Reshaping a minibinder against beta-phosphoglucomutase

A helical histidine marked this site on a Bacteroidota beta-phosphoglucomutase, with a second histidine one turn away and, nearby, a loop offering its backbone for hydrogen bonds. The binder was a minibinder of 68 residues. All structures and binding outcomes here were computed predictions, not measurements.

Target sequence: MKFEEKAIIFDMDGTLVDNISYHEDSWILFLKEYGINIEPEHFVAHNHGTMNEMIVRFFGNDISREKIYDLGLKKEEAYQNLYRNHIKEVNGLTFFLQKLNQKQKKVGLATMGIPFSIDFILDGLNVKRFFQQITGGVEVVKGKPDPEIFLKTLDKLQIDRKDSIVVEDSIGGIKAALAAGIKVVGITTTHSKEELLDNGCFQVIDDYSHIEIA

Starting binder, the initial lead: MKIKIIKDLEEKMSPESLEKLLKLAEENVGKTVIFDYTDKKGKKKKIKAKFIEDLEGNVYTIYQDLPQ

Predicted starting complex, target first:
Amino acid sequence: MKFEEKAIIFDMDGTLVDNISYHEDSWILFLKEYGINIEPEHFVAHNHGTMNEMIVRFFGNDISREKIYDLGLKKEEAYQNLYRNHIKEVNGLTFFLQKLNQKQKKVGLATMGIPFSIDFILDGLNVKRFFQQITGGVEVVKGKPDPEIFLKTLDKLQIDRKDSIVVEDSIGGIKAALAAGIKVVGITTTHSKEELLDNGCFQVIDDYSHIEIA
Amino acid sequence: MKIKIIKDLEEKMSPESLEKLLKLAEENVGKTVIFDYTDKKGKKKKIKAKFIEDLEGNVYTIYQDLPQ
């Protein structure tokens, strides 16, 4: 793959790290602790949106805003307990970020993650310094597949959508980026190359280890 | 619309109770219901069932056991 754009916006979960299974496992365990039974094979269909949207999806919309927040923190704690000792970058990420910096490209992060999740990953990988702008799930009203998070990140970077690409692993994230008018590189951590192309990615990578930067 | 019941419930519900649950799911998308059912051994059970729609319009059942 050859990267020629002026800016790149990364998703976090499934894109910087191959951690989607840890999130899914933590959701299933968390829901079970609250007596909520869901078939693991069915969970992936509902794994989208902000933390608040997900809590409301499983617990209902009749709970207080304070309880939604507290449940979100408890789910995040469960996830971090599972993943803490397994944090590992997608192959070649740090080297690619260093090359982007050397070529003075604009680098953003657009994630549904809450602040604790963002810090957990970026500190764990020691890559925070490479991201000039970070947009988290708490900064948007609607989560992916809504384009809001990518539009906000473009604005923060002060870059035109035509000069940017998004890197994404998820169908919801791909839809969000395309709705924002940004070209998408799919990464195969979660879905097959065929699925990513069928959903509108213009290129697909397995990792960051063979990317030329113009 | 495809309705998907959690395998655990499919395996333990009587056929009559399962038919009633499928009808409730079809009629109550996005809602929570209290549902009494009879298991395959004839015992009465109670659940709080929620019918969740995905982005493609498929409907899934999640549930919590309730005291009898």

The first step was Y60T+I62F, in the binder's fourth strand. Tyr60 had rested against target His42, Ala45 and His46, and Ile62 against target Ile38 and Phe58. The predicted binding outcome, compared with the current lead, was a wash, and the pair was not kept. Thr60 lost target Ala45 but hydrogen-bonded to His46, which Phe62 also reached, so the changes may have offset each other.

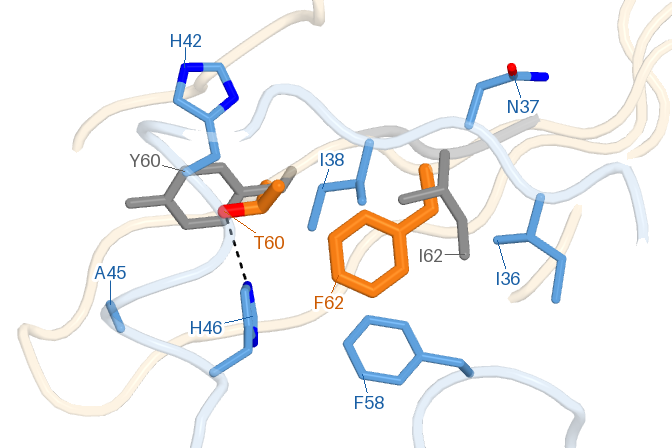
Y60T+I62F, with old side chains gray, new ones orange and target residues blue, including Ile38, His42, His46 and Phe58. Throughout, dashed lines are the polar contacts of just the one model drawn; the text goes by what most predictions agree on, which may be fewer bonds.

I6R replaced a binder loop isoleucine that lay against target Asn37, Ile38 and Glu39. It probably impaired binding severely. The variant could not be placed with confidence; a long, charged side chain may have suited this spot poorly, despite the nearby glutamate.

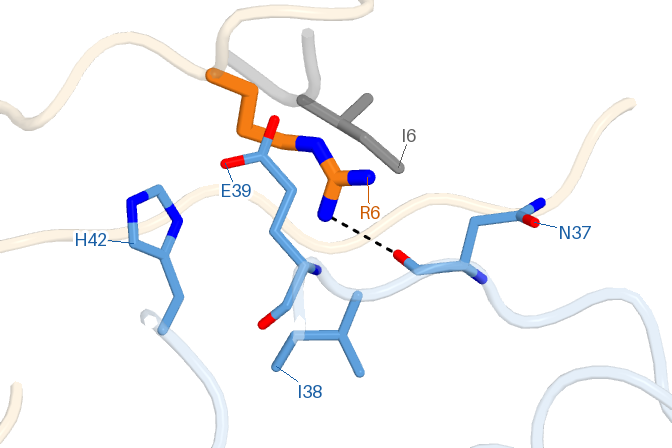
I6R beside target Asn37, Ile38, Glu39 and His42.

Y60F removed the hydroxyl from binder Tyr60, which touched target His42, Ala45 and His46. Per the model, binding moved downward from the current lead, and no reliable complex emerged. A polar group may be preferred beside these histidines, although the tyrosine had shown no hydrogen bond to them.

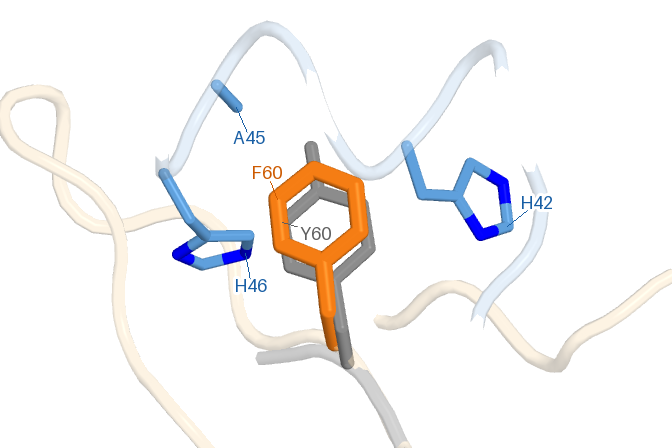
Y60F beside target His42, Ala45 and His46.

In E53R+Q64L, binder Glu53 had only grazed target His46, whereas Gln64 had hydrogen-bonded to the backbone of target Tyr34 and touched Gly35 and Ile36. As far as predicted binding went, the pair was highly detrimental, and the binder's position became uncertain. Leucine cannot make that side-chain hydrogen bond, but the charge reversal could equally have been responsible.

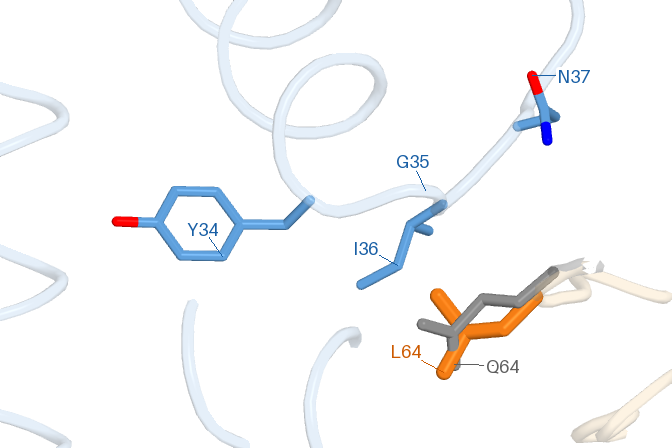
Q64L beside target Tyr34, Gly35, Ile36 and Asn37.

E53Y changed only that glutamate, in the binder's third strand at the fringe of target His46. In this variant, the modelled interaction was greatly weakened, with no dependable arrangement to inspect. So faint an original contact did not explain the loss.

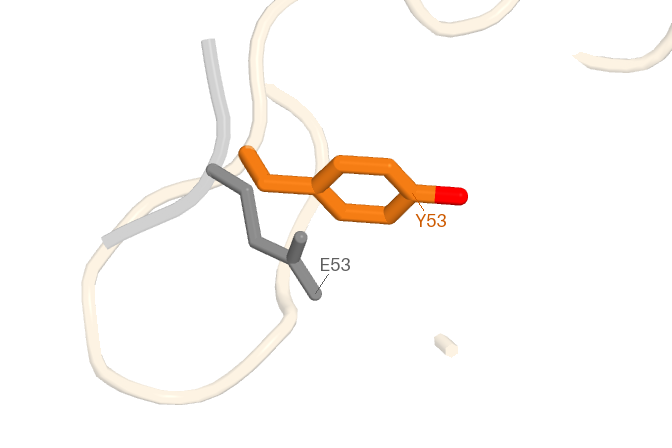
E53Y, with no target residue close enough to be drawn.

L55M+Y60K replaced the binder's loop leucine, which leaned on target His48, and the tyrosine facing target His42, Ala45 and His46. With the pair, the binder's engagement was likely much impaired, and its placement was unresolved. Lysine may have been a poor partner for the histidines, though its effect was not separated from the methionine's.

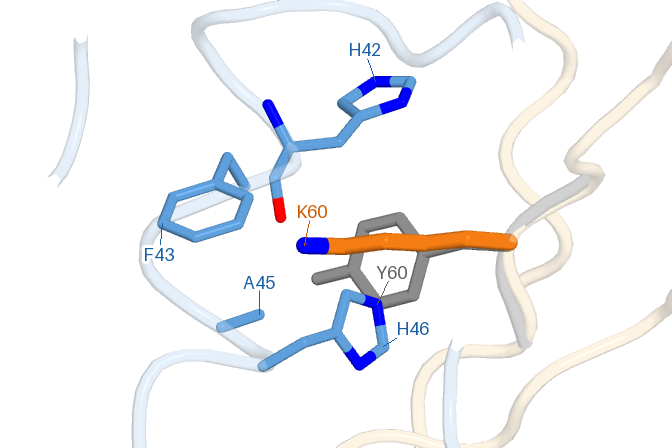
Y60K laid onto the earlier design's pose, beside target His42, Phe43, Ala45 and His46.

K7N altered a lysine in the binder's first helix whose backbone hydrogen-bonded to target Glu39. Against the current lead, the computed outcome was a large loss, with no trustworthy pose. Asparagine has the same backbone groups but favors helices less, so it may have disturbed the geometry presenting them.

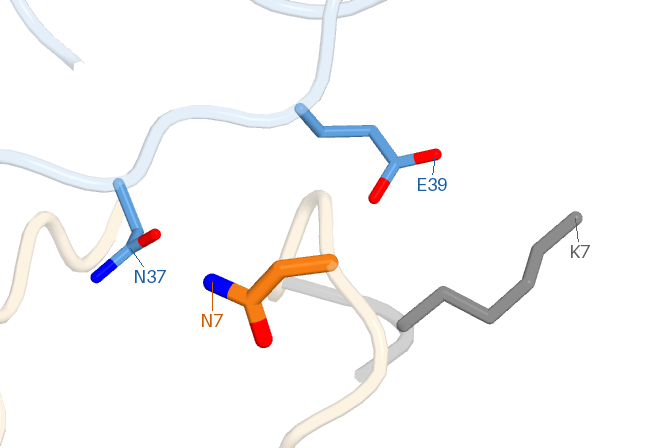
K7N laid onto the earlier design's pose, beside target Asn37 and Glu39.

K50N shortened a lysine in the binder's third strand that brushed target Arg57, Phe58 and Gly60. It probably made no difference to binding. Asn50 hydrogen-bonded to the backbone of target Phe58, perhaps merely replacing a bond to water. The starting design remained the current lead.

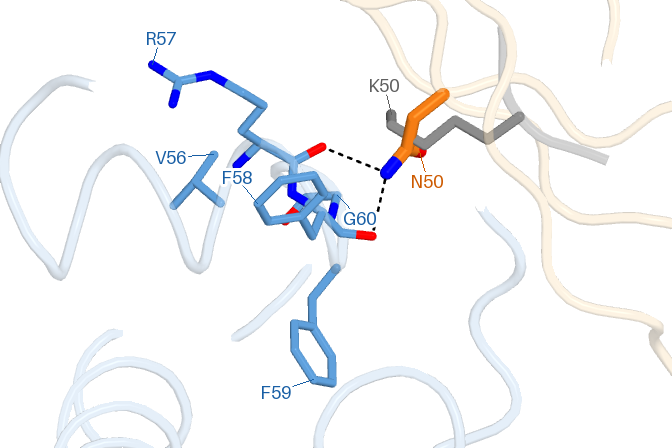
K50N beside target Val56, Arg57, Phe58, Phe59 and Gly60.

Y60H+Q64Y replaced binder Tyr60, over target His42, Ala45 and His46, and binder Gln64, which bonded to the target's Tyr34 backbone and touched Gly35 and Ile36. Per the model, binding moved upward, and this became the current lead. His60 kept the tyrosine's partners and added a hydrogen bond to target His42. Tyr64 lay on target Ile36 and bonded to the Phe58 backbone.

Elsewhere, binder Asp65 paired backbone to backbone with target Gly35, and the backbone of binder Leu55 bonded to target Lys175, while binder Ile6 lost target Asn37 and Ile38. A ring with a polar tip plausibly suited the space between target Ile36 and Phe58, but neither replacement could be credited alone.

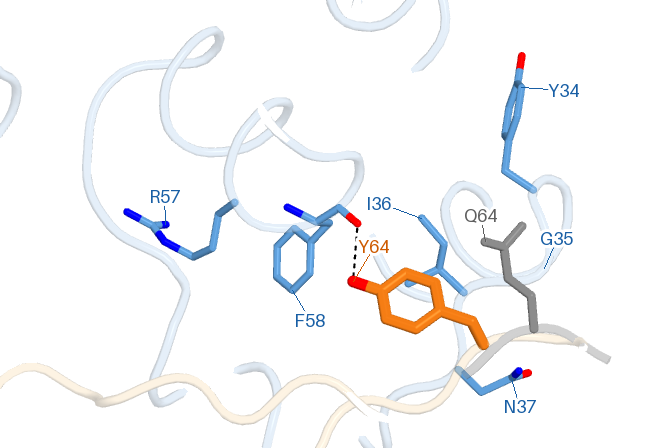
Q64Y among target residues including Tyr34, Gly35, Ile36 and Phe58.

K4F+D65S changed binder Lys4, which skimmed target His42, and Asp65, which held target Gly35 and hydrogen-bonded to Asn37. For predicted binding, the pair was detrimental. Phe4 settled against target His42 and Ser65 kept the aspartate's contacts, but the binder lost its hydrogen bonds to target His42 and Lys175, and its Ile52 left target Arg57. These shifts did not establish the cause.

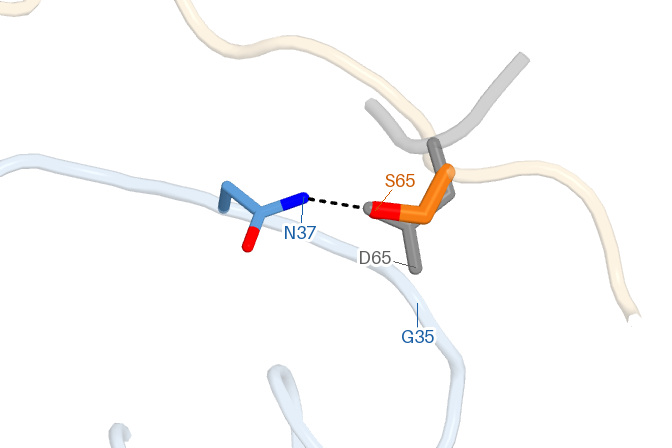
D65S beside target Gly35 and Asn37.

K4T+L55R replaced the same lysine along with binder Leu55, which touched target His48 and Pro145 and bonded to Lys175. In this variant, the modelled interaction was preserved, and the current lead stayed. Thr4 met target His42, Arg55 kept only target His48, and binder His60 switched its hydrogen bond from target His42 to His46. Packing against target Ala45 by His60 and against target Arg57 by Ile52 also lapsed, suggesting some latitude in these contacts.

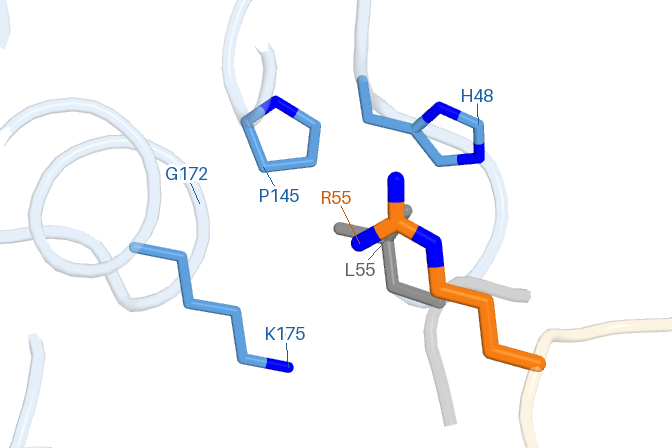
L55R beside target His48, Pro145, Gly172 and Lys175.

E53Q+D54T neutralized two binder acids, Glu53 at the edge of target His46 and Asp54 against target Ala45. With both, the binder's engagement was likely preserved, and they were not carried forward. The new residues kept the old contacts. Binder Lys4 closed on target His42 and Ile6 regained target Asn37 and Ile38, while the three contacts lost with K4F+D65S disappeared here too. Neither those contacts nor the two charges seemed essential.

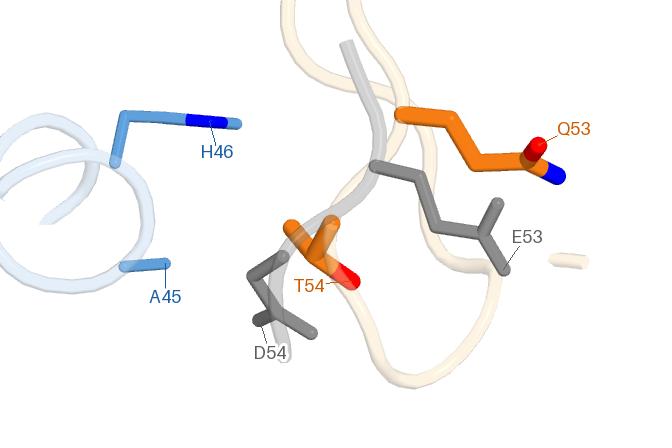
E53Q+D54T beside target Ala45 and His46.

I6M replaced the binder's loop isoleucine, which in the current lead touched target Glu39 and His42. The predicted outcome was a large gain, and the variant became the current lead. Met6 kept both partners and also reached target Ile38, although the bond to target Lys175 was lost and binder Asp8 came near the like charge of target Glu39. Isoleucine had reached Ile38 in the previous step without a gain, so the advantage may have lain in how a flexible, unbranched chain fitted there.

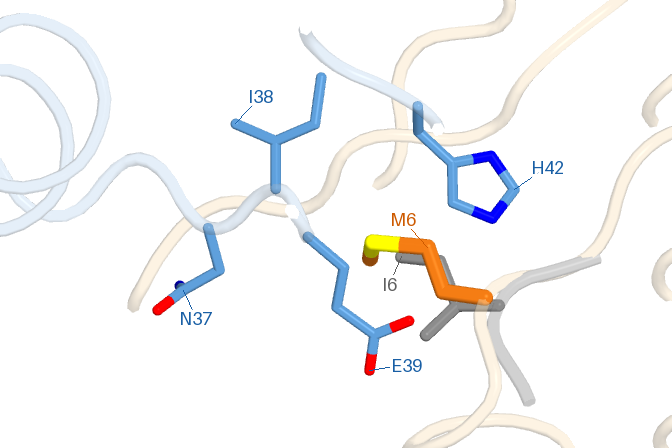
I6M beside target Asn37, Ile38, Glu39 and His42.

M6Y+L18F exchanged that methionine, lying across target Ile38, Glu39 and His42, and Leu18, in the binder's second helix without a consistent target contact. The pair probably impaired binding greatly. Tyr6 kept the same partners, but the backbones of binder Lys7 and Asp8 lost their hydrogen bonds to target Glu39, and binder His60 left target Ala45. The bulky ring may have displaced the start of the first helix, or Phe18 may have disturbed the fold.

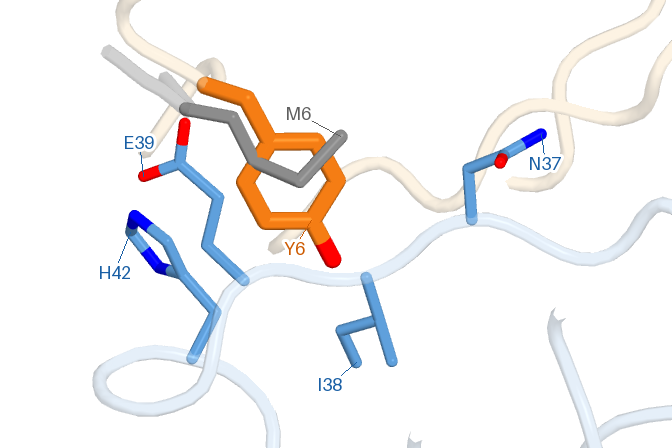
M6Y beside target Asn37, Ile38, Glu39 and His42.

D54E lengthened binder Asp54, which sat against target Ala45, by one methylene. Per the model, binding moved sharply downward, and no convincing complex formed. Since threonine had been tolerated alongside E53Q, length seemed to matter more than charge.

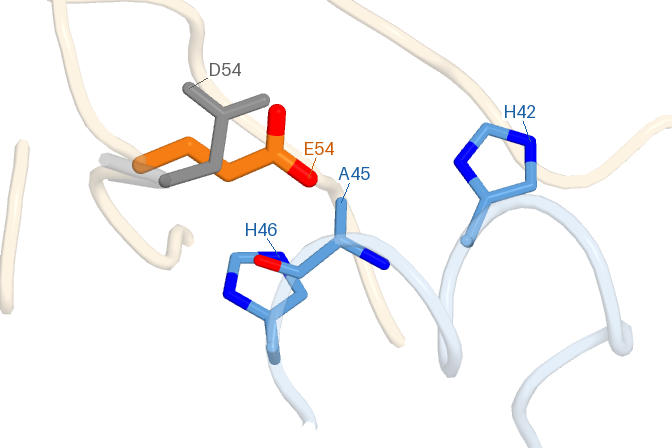
D54E laid onto the earlier design's pose, beside target His42, Ala45 and His46.

Y63R replaced binder Tyr63, which lay against target Asn37 and hydrogen-bonded to it through its own backbone. As far as computed binding went, the replacement was neutral, and it was not kept. Arg63 retained those contacts, presumably because they depended mostly on the main chain, though binder Ile62 lost target Phe58.

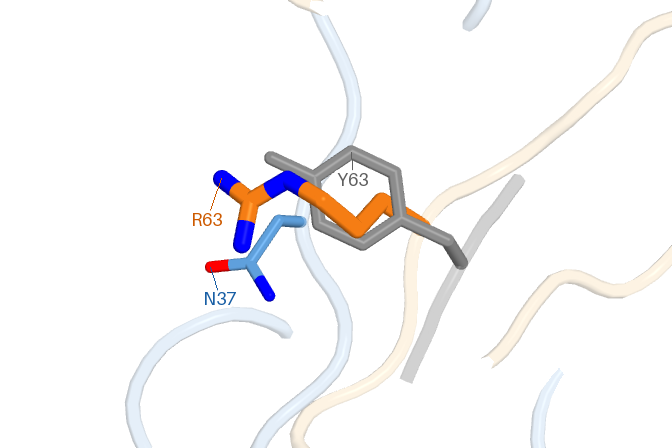
Y63R beside target Asn37.

The best design carried I6M+Y60H+Q64Y and was predicted to bind far better than the start, with a confidently modelled interface.

Final sequence: MKIKIMKDLEEKMSPESLEKLLKLAEENVGKTVIFDYTDKKGKKKKIKAKFIEDLEGNVHTIYYDLPQ

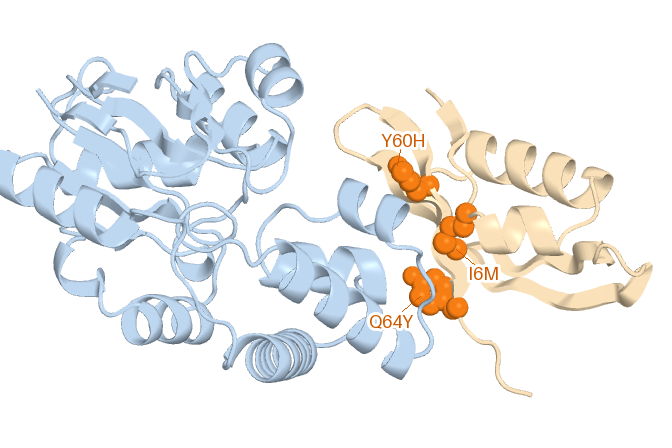
The whole final complex, with the target pale blue, the binder pale orange and the side chains of I6M+Y60H+Q64Y as orange spheres.

The predictions favored a binder that held the target's Gly35 to Glu39 loop through its own backbone, with positions 7 and 8 bonding to Glu39, 63 to Asn37 and 65 to Gly35. The clearest side-chain preference was for flexible, nonpolar methionine at binder position 6, against target Ile38, Glu39 and His42. Facing the target's His42 and His46, position 60 appeared to need an uncharged residue able to hydrogen-bond, and histidine there was favored jointly with Tyr64, which spanned target Ile36 and Phe58. Binder Ile52 and Ile62 supplied nonpolar packing, and a short side chain suited position 54 against target Ala45.

Binder positions 50 and 63 tolerated the replacements tried. The predictions disfavored arginine at 6, asparagine at 7, tyrosine at 53, glutamate at 54 and phenylalanine at 60. Tyrosine at 6, lysine at 60 and leucine at 64 also looked worth avoiding, though each was seen only as half of a pair.